# Substitutions in a minibinder against a dioxygenase

The target is a dioxygenase from Methylobacterium pseudosasicola.

Target sequence: MCVLTPQSIEGPFYVDPKLVRIDITEGRDGIPLRLRLRVIHAGPCTPVADARIDIWHCDARGLYSGYPGQGDDRSIDTSGQTFLRGTQTTDSEGCATFDTIYPGLIGPHGVVQG

Starting binder sequence: MIYLAVVDENGRKILVRITEISKKDGKLILKAEVLNLGDEKINFKDLIDVKNDGLKIEIEAVEEEEQ

Folding the sequences together gives this model.
Amino acid sequence: MCVLTPQSIEGPFYVDPKLVRIDITEGRDGIPLRLRLRVIHAGPCTPVADARIDIWHCDARGLYSGYPGQGDDRSIDTSGQTFLRGTQTTDSEGCATFDTIYPGLIGPHGVVQG
Amino acid sequence: MIYLAVVDENGRKILVRITEISKKDGKLILKAEVLNLGDEKINFKDLIDVKNDGLKIEIEAVEEEEQ
Repeated sequence: MCVLTPQSIEGPFYVDPKLVRIDITEGRDGIPLRLRLRVIHAGPCTPVADARIDIWHCDARGLYSGYPGQGDDRSIDTSGQTFLRGTQTTDSEGCATFDTIYPGLIGPHGVVQG
Repeated sequence: MIYLAVVDENGRKILVRITEISKKDGKLILKAEVLNLGDEKINFKDLIDVKNDGLKIEIEAVEEEEQ
């Protein structure tokens, strides 16, 4: 299984979990969030089927799966974990869905507080 | 931030970064940037090298309404 491309050094913390799934939460605490995406050819405005979409983000505490040295004292090690990462492929309408949680400390007012 | 990397069947790639989620009139409103268009123009290098456009990504955040 090939990854899409190497990460840039500005590093979005990408790791391919090799998990095709809608629900990426793995039961982590957080405010539920569903994202619906549609990929379209910009010129003709027709759907792009069979596009691969990878999603990743940190949890409510700011932790990414798959990395050591996290947390205030760099003691938290999530190596080998895959939470909040996933892959979907767009359907014939160009659509894909992820079930996830809000990243970071987002209140129910919906404002991101990073 | 939420990151989305989209690759079509031809290998075109767009990196999207959702930077804000807010609530207005009971609906979620997203701010997102395509990283090939600004700071939104900071792109994966491969997308810049391959081609410049052709893809549009619409993103909607939906609150779950049931258990």

All structures and effects on binding are computed predictions, not measurements.

Round 1. Changing the binder's L to I at position 4, K to E at 13 and V to E at 62 appears to leave predicted binding about the same. I4 keeps the packing on target L37 and I55, E13 reaches target I9, and E62 forms a salt bridge with target R36. The added contacts bring no clear benefit, and the starting design remains the running best.

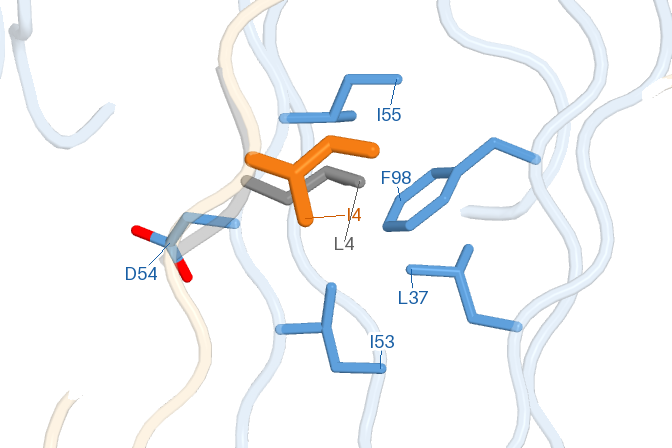
L to I at position 4 near target L37 and I55, with the old side chain gray, the new one orange and target residues blue. Dashes in these pictures mark polar contacts in a single prediction; only those that persist from model to model count as bonds in the text.

Round 2. A variant with E to S at position 9, K to P at 13 and A to R at 61 is predicted to be a far weaker binder. P13 meets target L4 and T5, but the binder shifts and its K56 leaves target A42. Proline lacks a backbone NH and may disturb the strand it occupies. The variant is dropped.

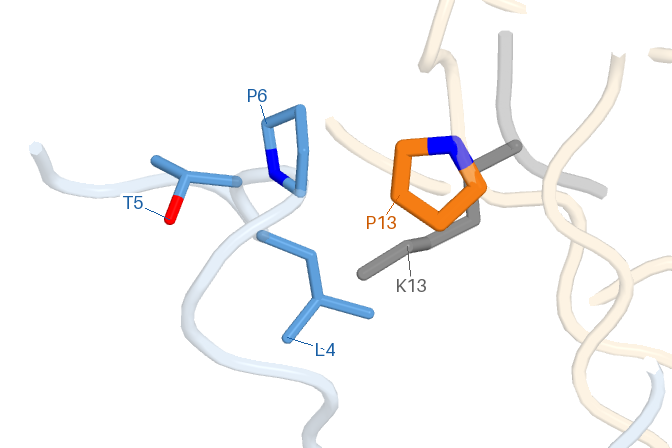
K to P at position 13, with target L4, T5 and P6.

Round 3. With R to L at position 12, A to L at 61 and V to I at 62, the modelled hold is looser than that of the running best. L61 gains packing on target L33 and L35, and I62 on target R34 and R36, while position 12 loses its hydrogen bond to target H41. The extra nonpolar contact may not repay that loss, and none of the three is kept.

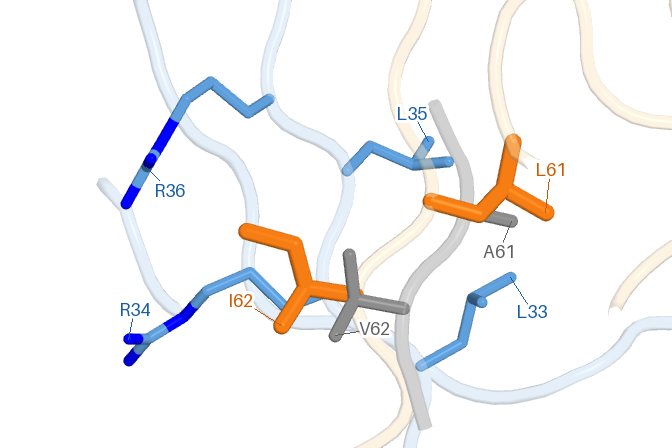
V to I at position 62 and A to L at 61, with target L33 through R36.

Round 4. For V to I at position 34, L to I at 55 and A to P at 61, the prediction is impaired binding. The binder docks differently, with its I34 on target L35, H57 and P103, where binder I2 sits in the running best. Proline may distort the binder strand that pairs with target residues 34 to 40. The running best stands.

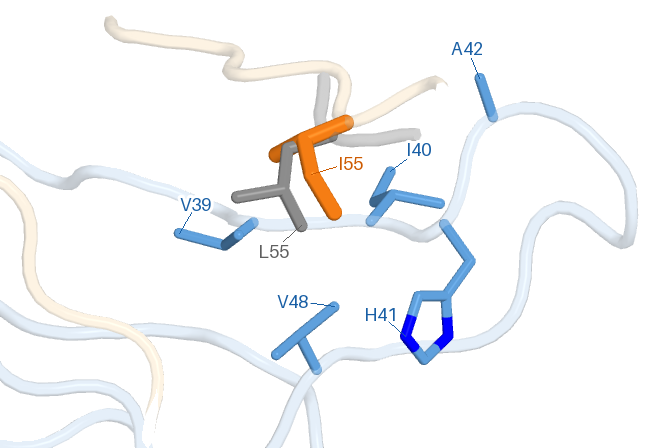
L to I at position 55, with target V39 through A42 and V48.

Round 5. Together, E to A at position 9, K to F at 23, E to A at 58 and V to M at 62 appear detrimental to predicted binding. A58 keeps the backbone hydrogen bond to target R38, but its methyl group offers no salt bridge there and no packing on target I40. The binder shifts, and M62 lacks the backbone bond to target R34. The set is discarded.

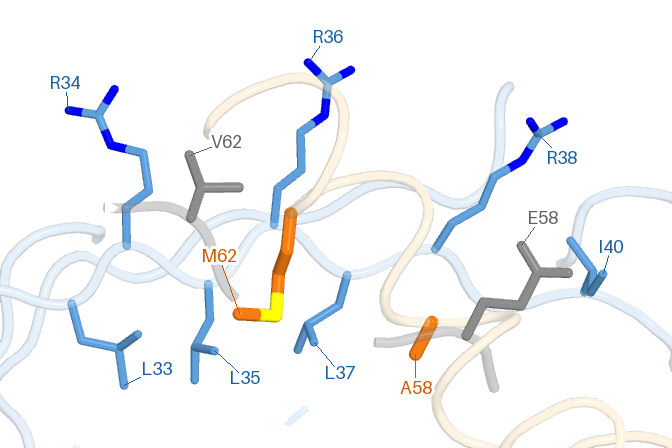
E to A at position 58 and V to M at 62, with target R34, R38 and I40.

Round 6. After K to Y at position 23, E to I at 60 and V to E at 62, the binder is expected to lose affinity. I60 and E62 retain their backbone bonds and rest against target R36 and R34, respectively, while Y23 only grazes target G110. Unlike in round 1, E62 forms no salt bridge. The contacts do not clearly explain the loss, and the variant is dropped.

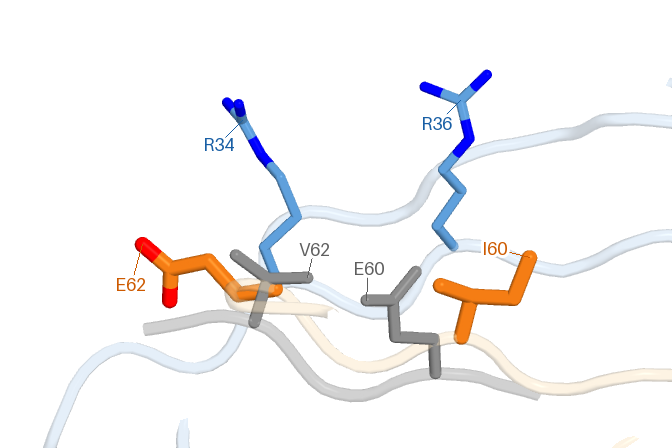
V to E at position 62 and E to I at 60, with target R34 and R36.

Round 7. Substituting I to P at position 21, D to K at 25 and L to Q at 55 appears to impair modelled binding. P21 still lies against target Y102, but the binder moves, losing backbone bonds to target I40 and A42 and its V6 contact with target V39. Polar glutamine may suit that region poorly, or proline may strain its strand. Nothing is retained.

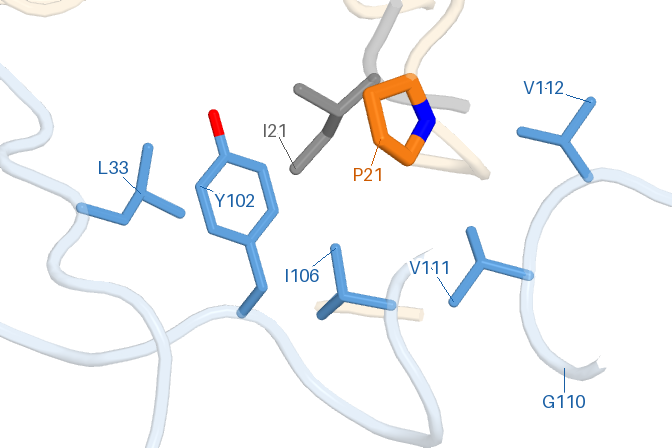
I to P at position 21, with target L33, Y102 and V111.

Round 8. The variant with I to V at position 2, K to L at 13 and K to R at 56 is computed to be neither stronger nor weaker. The shorter V2 loses target L35 but keeps target I55, H57 and P103. L13 picks up target I9, and R56 gives up target A42. These changes may offset one another, and the running best is unchanged.

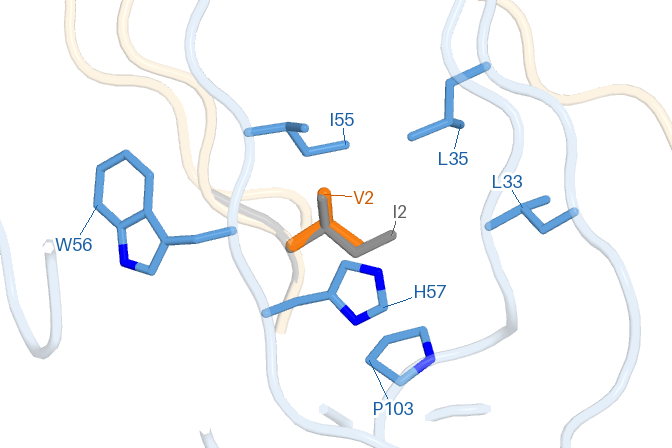
I to V at position 2, with target L35, I55, H57 and P103.

Round 9. With E to L at position 9, L to F at 15, E to V at 20 and D to L at 53, the predicted hold is neither firmer nor looser. L9, F15 and V20 add contacts with target A51, G11 and P103, respectively. However, the binder shifts and its I2 leaves target L35, I55 and H57. Nonpolar packing seems merely redistributed, and the set is not adopted.

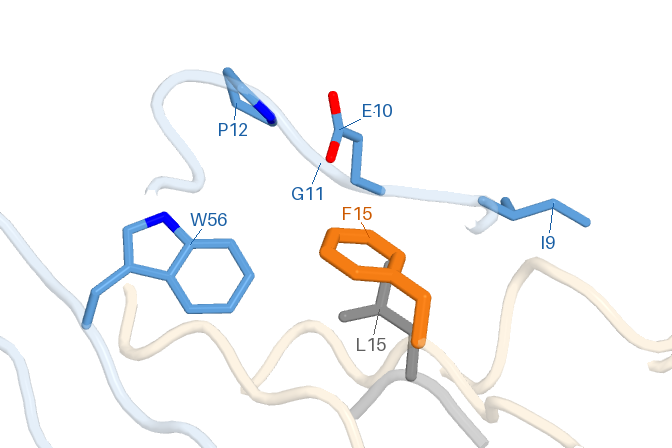
L to F at position 15, with target G11, P12 and W56.

Round 10. For E to Q at position 20, L to N at 28 and E to S at 58, the computed result is greatly impaired binding. Short, neutral S58 loses the salt bridge to target R38 and the packing on target I40, echoing round 5. Q20 and N28 make no lasting contact and the binder shifts, so position 58 may be only part of the cause. The variant is rejected.

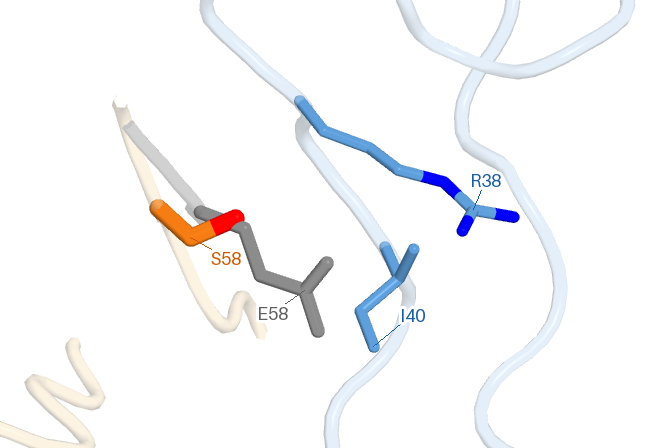
E to S at position 58, with target R38 and I40.

Round 11. Together, S to E at position 22, I to V at 57 and E to L at 64 appear beneficial to predicted binding. The old E64 forms a salt bridge with target R34 but lies near the like charge of target D99. L64 instead packs against target P32, L33, R34 and D99 and gains a backbone bond to P32. Closer packing and less repulsion plausibly help, since contacts at binder positions 22 and 57 change little. All three substitutions enter the running best.

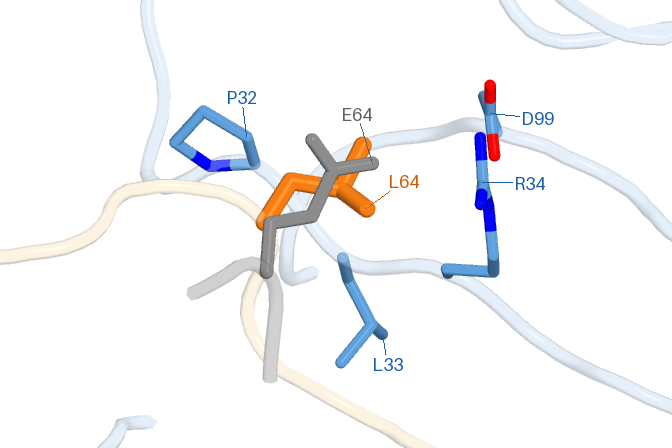
E to L at position 64, with target P32, L33, R34 and D99.

Round 12. After I to F at position 21, I to D at 59 and E to W at 60, a loss in affinity is predicted. F21 adds contact with target P103, and D59 trades packing on target L37 for a salt bridge with target R38. W60 now meets L37, but the shifted binder loses backbone bonds to target R36, I40 and A42. Disrupted strand pairing probably outweighs the gains, and the set is dropped.

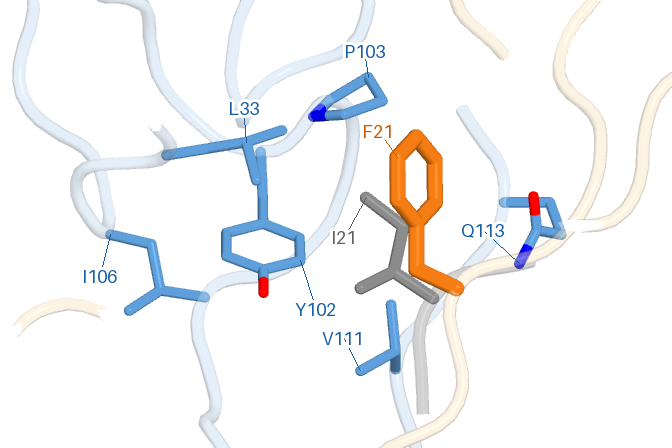
I to F at position 21, with target Y102 and P103.

Round 13. Changing Y to M at position 3, E to M at 63 and E to F at 65 appears to weaken computed binding. Without the aromatic ring, M3 keeps target W56 but loses target P12. M63 loses target I31 and the hydrogen bond to target Y102, while F65 only brushes target P32. Either methionine could contribute, and the round 11 design stays the running best.

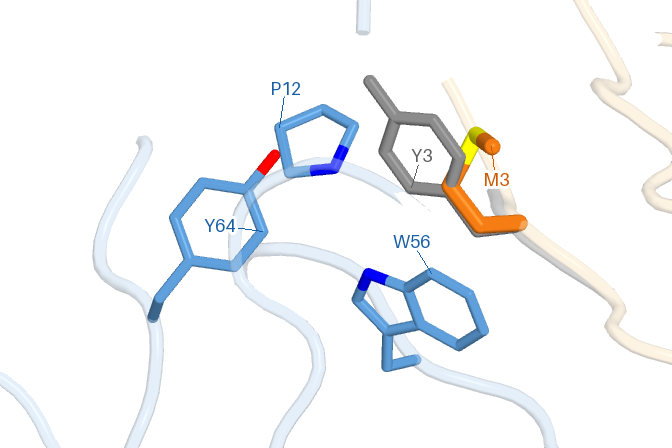
Y to M at position 3, with target P12, W56 and Y64.

Round 14. The variant with E to K at position 20, E to D at 58 and L to S at 64 is predicted to be the weaker binder. D58 keeps the charge but loses the salt bridge to target R38, suggesting that reach matters. S64 hydrogen-bonds to the backbone of target R34 but packs only against target P32, and K20 loses target V111. None is carried forward.

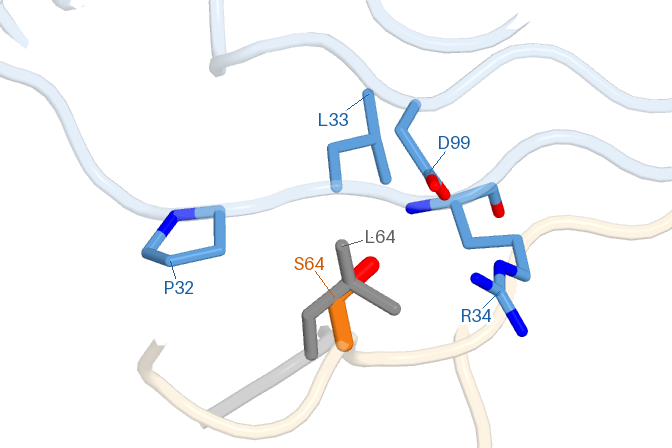
L to S at position 64, with target P32, L33, R34 and D99.

Round 15. With K to P at position 41, G to R at 54 and L to E at 64, the expected hold is looser. P41 has no stable target contact, and R54 preserves the backbone bond to target A42. E64 loses all of leucine's contacts, consistent with an acid being poorly suited near target D99. The running best keeps L64.

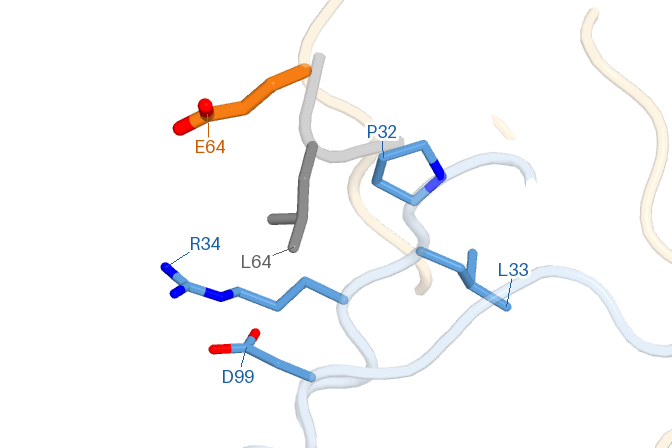
L to E at position 64, with target P32, L33, R34 and D99.

Round 16. For L to I at position 4, K to E at 13 and V to E at 62, the prediction is improved binding. I4 keeps target L37 but loses target I55 and F98, E13 meets target I9, and E62 forms a salt bridge with target R36. Binder L55 and V57 also settle against target V39. The same set is neutral in round 1, so its benefit seems to depend on the round 11 substitutions. It joins the running best.

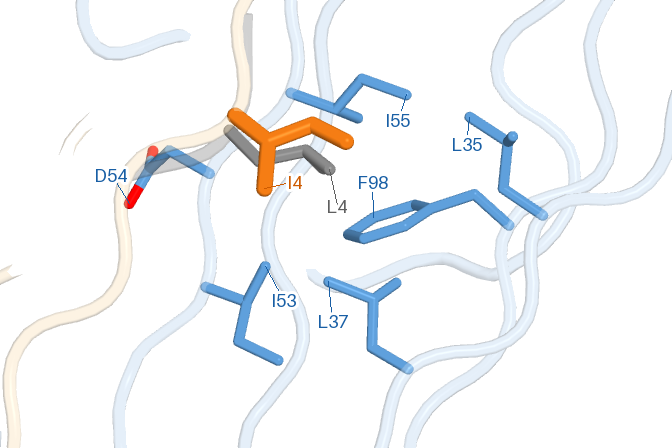
L to I at position 4, with target L37, I55 and F98.

Round 17. Together, E to Y at position 20, I to M at 21 and A to E at 61 appear detrimental to modelled binding. M21 adds target L33 and P103, and E61 hydrogen-bonds to target Y102. However, binder I2 loses target L35, and binder L55 and V57 lose target V39. These losses may outweigh the local gains, and the variant is set aside.

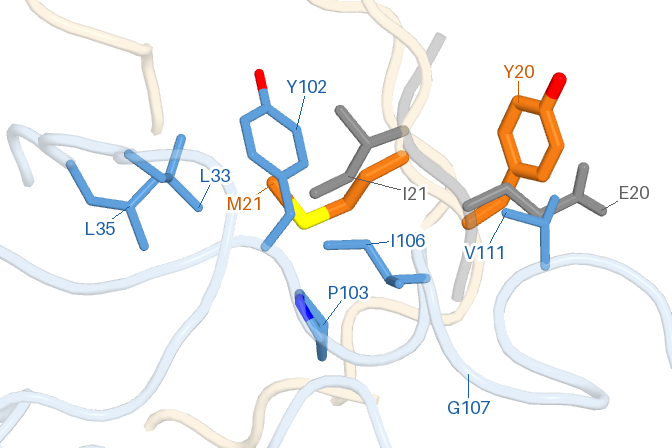
I to M at position 21 and E to Y at 20, with target L33, Y102, P103 and V111.

Round 18. After V to Q at position 6, G to W at 54, E to D at 62 and L to E at 64, a large loss in affinity is expected. Polar Q6 leaves target V39 and I53, the shorter D62 lacks the salt bridge to target R36, and E64 merely skims target R34. W54 keeps its backbone bond to target A42, but the binder docks differently, so the causes cannot be separated. The set is rejected.

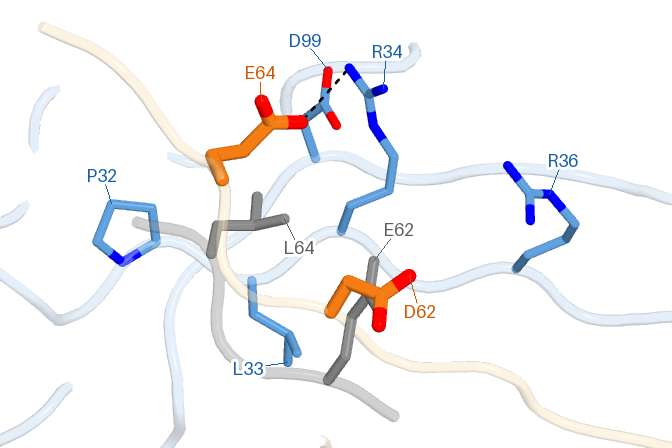
L to E at position 64 and E to D at 62, with target P32, R34, R36 and D99.

Round 19. Substituting N to D at position 10, I to Y at 29, D to G at 39 and E to K at 40 appears to improve predicted binding. None of these positions has a lasting target contact before or after. Elsewhere, binder E13 gains a hydrogen bond to target S8, while binder E9 nears the like charge of target D50. The contacts do not readily explain the gain. All four substitutions are kept.

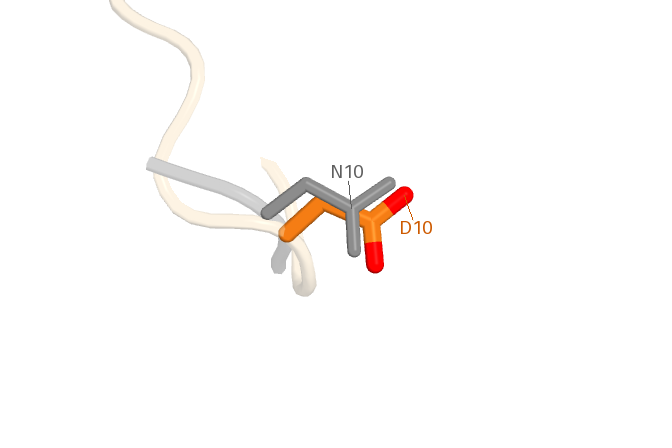
N to D at position 10, with no target residue close enough to draw.

The best design overall combines rounds 11, 16 and 19. It is predicted to bind far better than the starting design, and its interface is modelled with confidence.

Final binder sequence: MIYIAVVDEDGREILVRITEIEKKDGKLYLKAEVLNLGGKKINFKDLIDVKNDGLKVEIEAEELEEQ

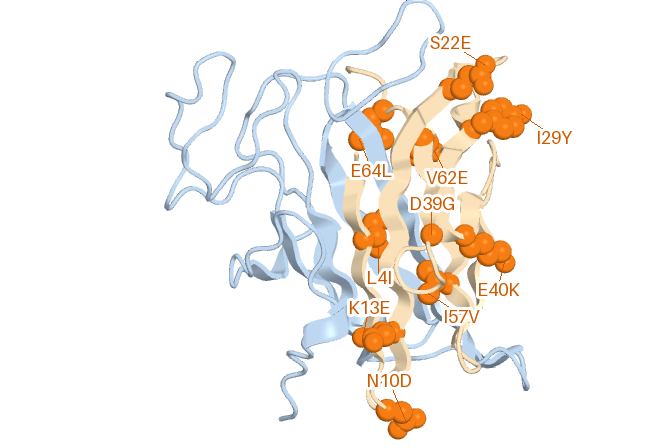
The final complex, with the target pale blue, the binder pale orange and side chains that differ from the start as orange spheres.

The predictions favor a binder that pairs strands with the target: binder positions 3 to 7 along target residues 52 to 56, and binder positions 54 to 64 along target residues 32 to 42. Because substitutions always come in groups, individual preferences are inferences. Aliphatic side chains at binder positions 2, 4, 6, 55, 57 and 59 cover the nonpolar surface of target L35, L37, V39, I53 and I55. An aromatic residue at binder position 3 suits target P12 and W56, and binder I21 and L28 rest on target Y102.

Favored designs also carry glutamate at positions 58 and 62, where it reaches target R38 and R36 and aspartate does not. Binder R12, E13 and E63 supply hydrogen bonds to target H41, S8 and Y102, respectively. At binder position 64, leucine fares better than serine or glutamate. The predictions disfavor variants with proline in the binder's strands, polar replacements at positions 6, 55 or 59, or new side-chain contacts gained at the expense of backbone pairing.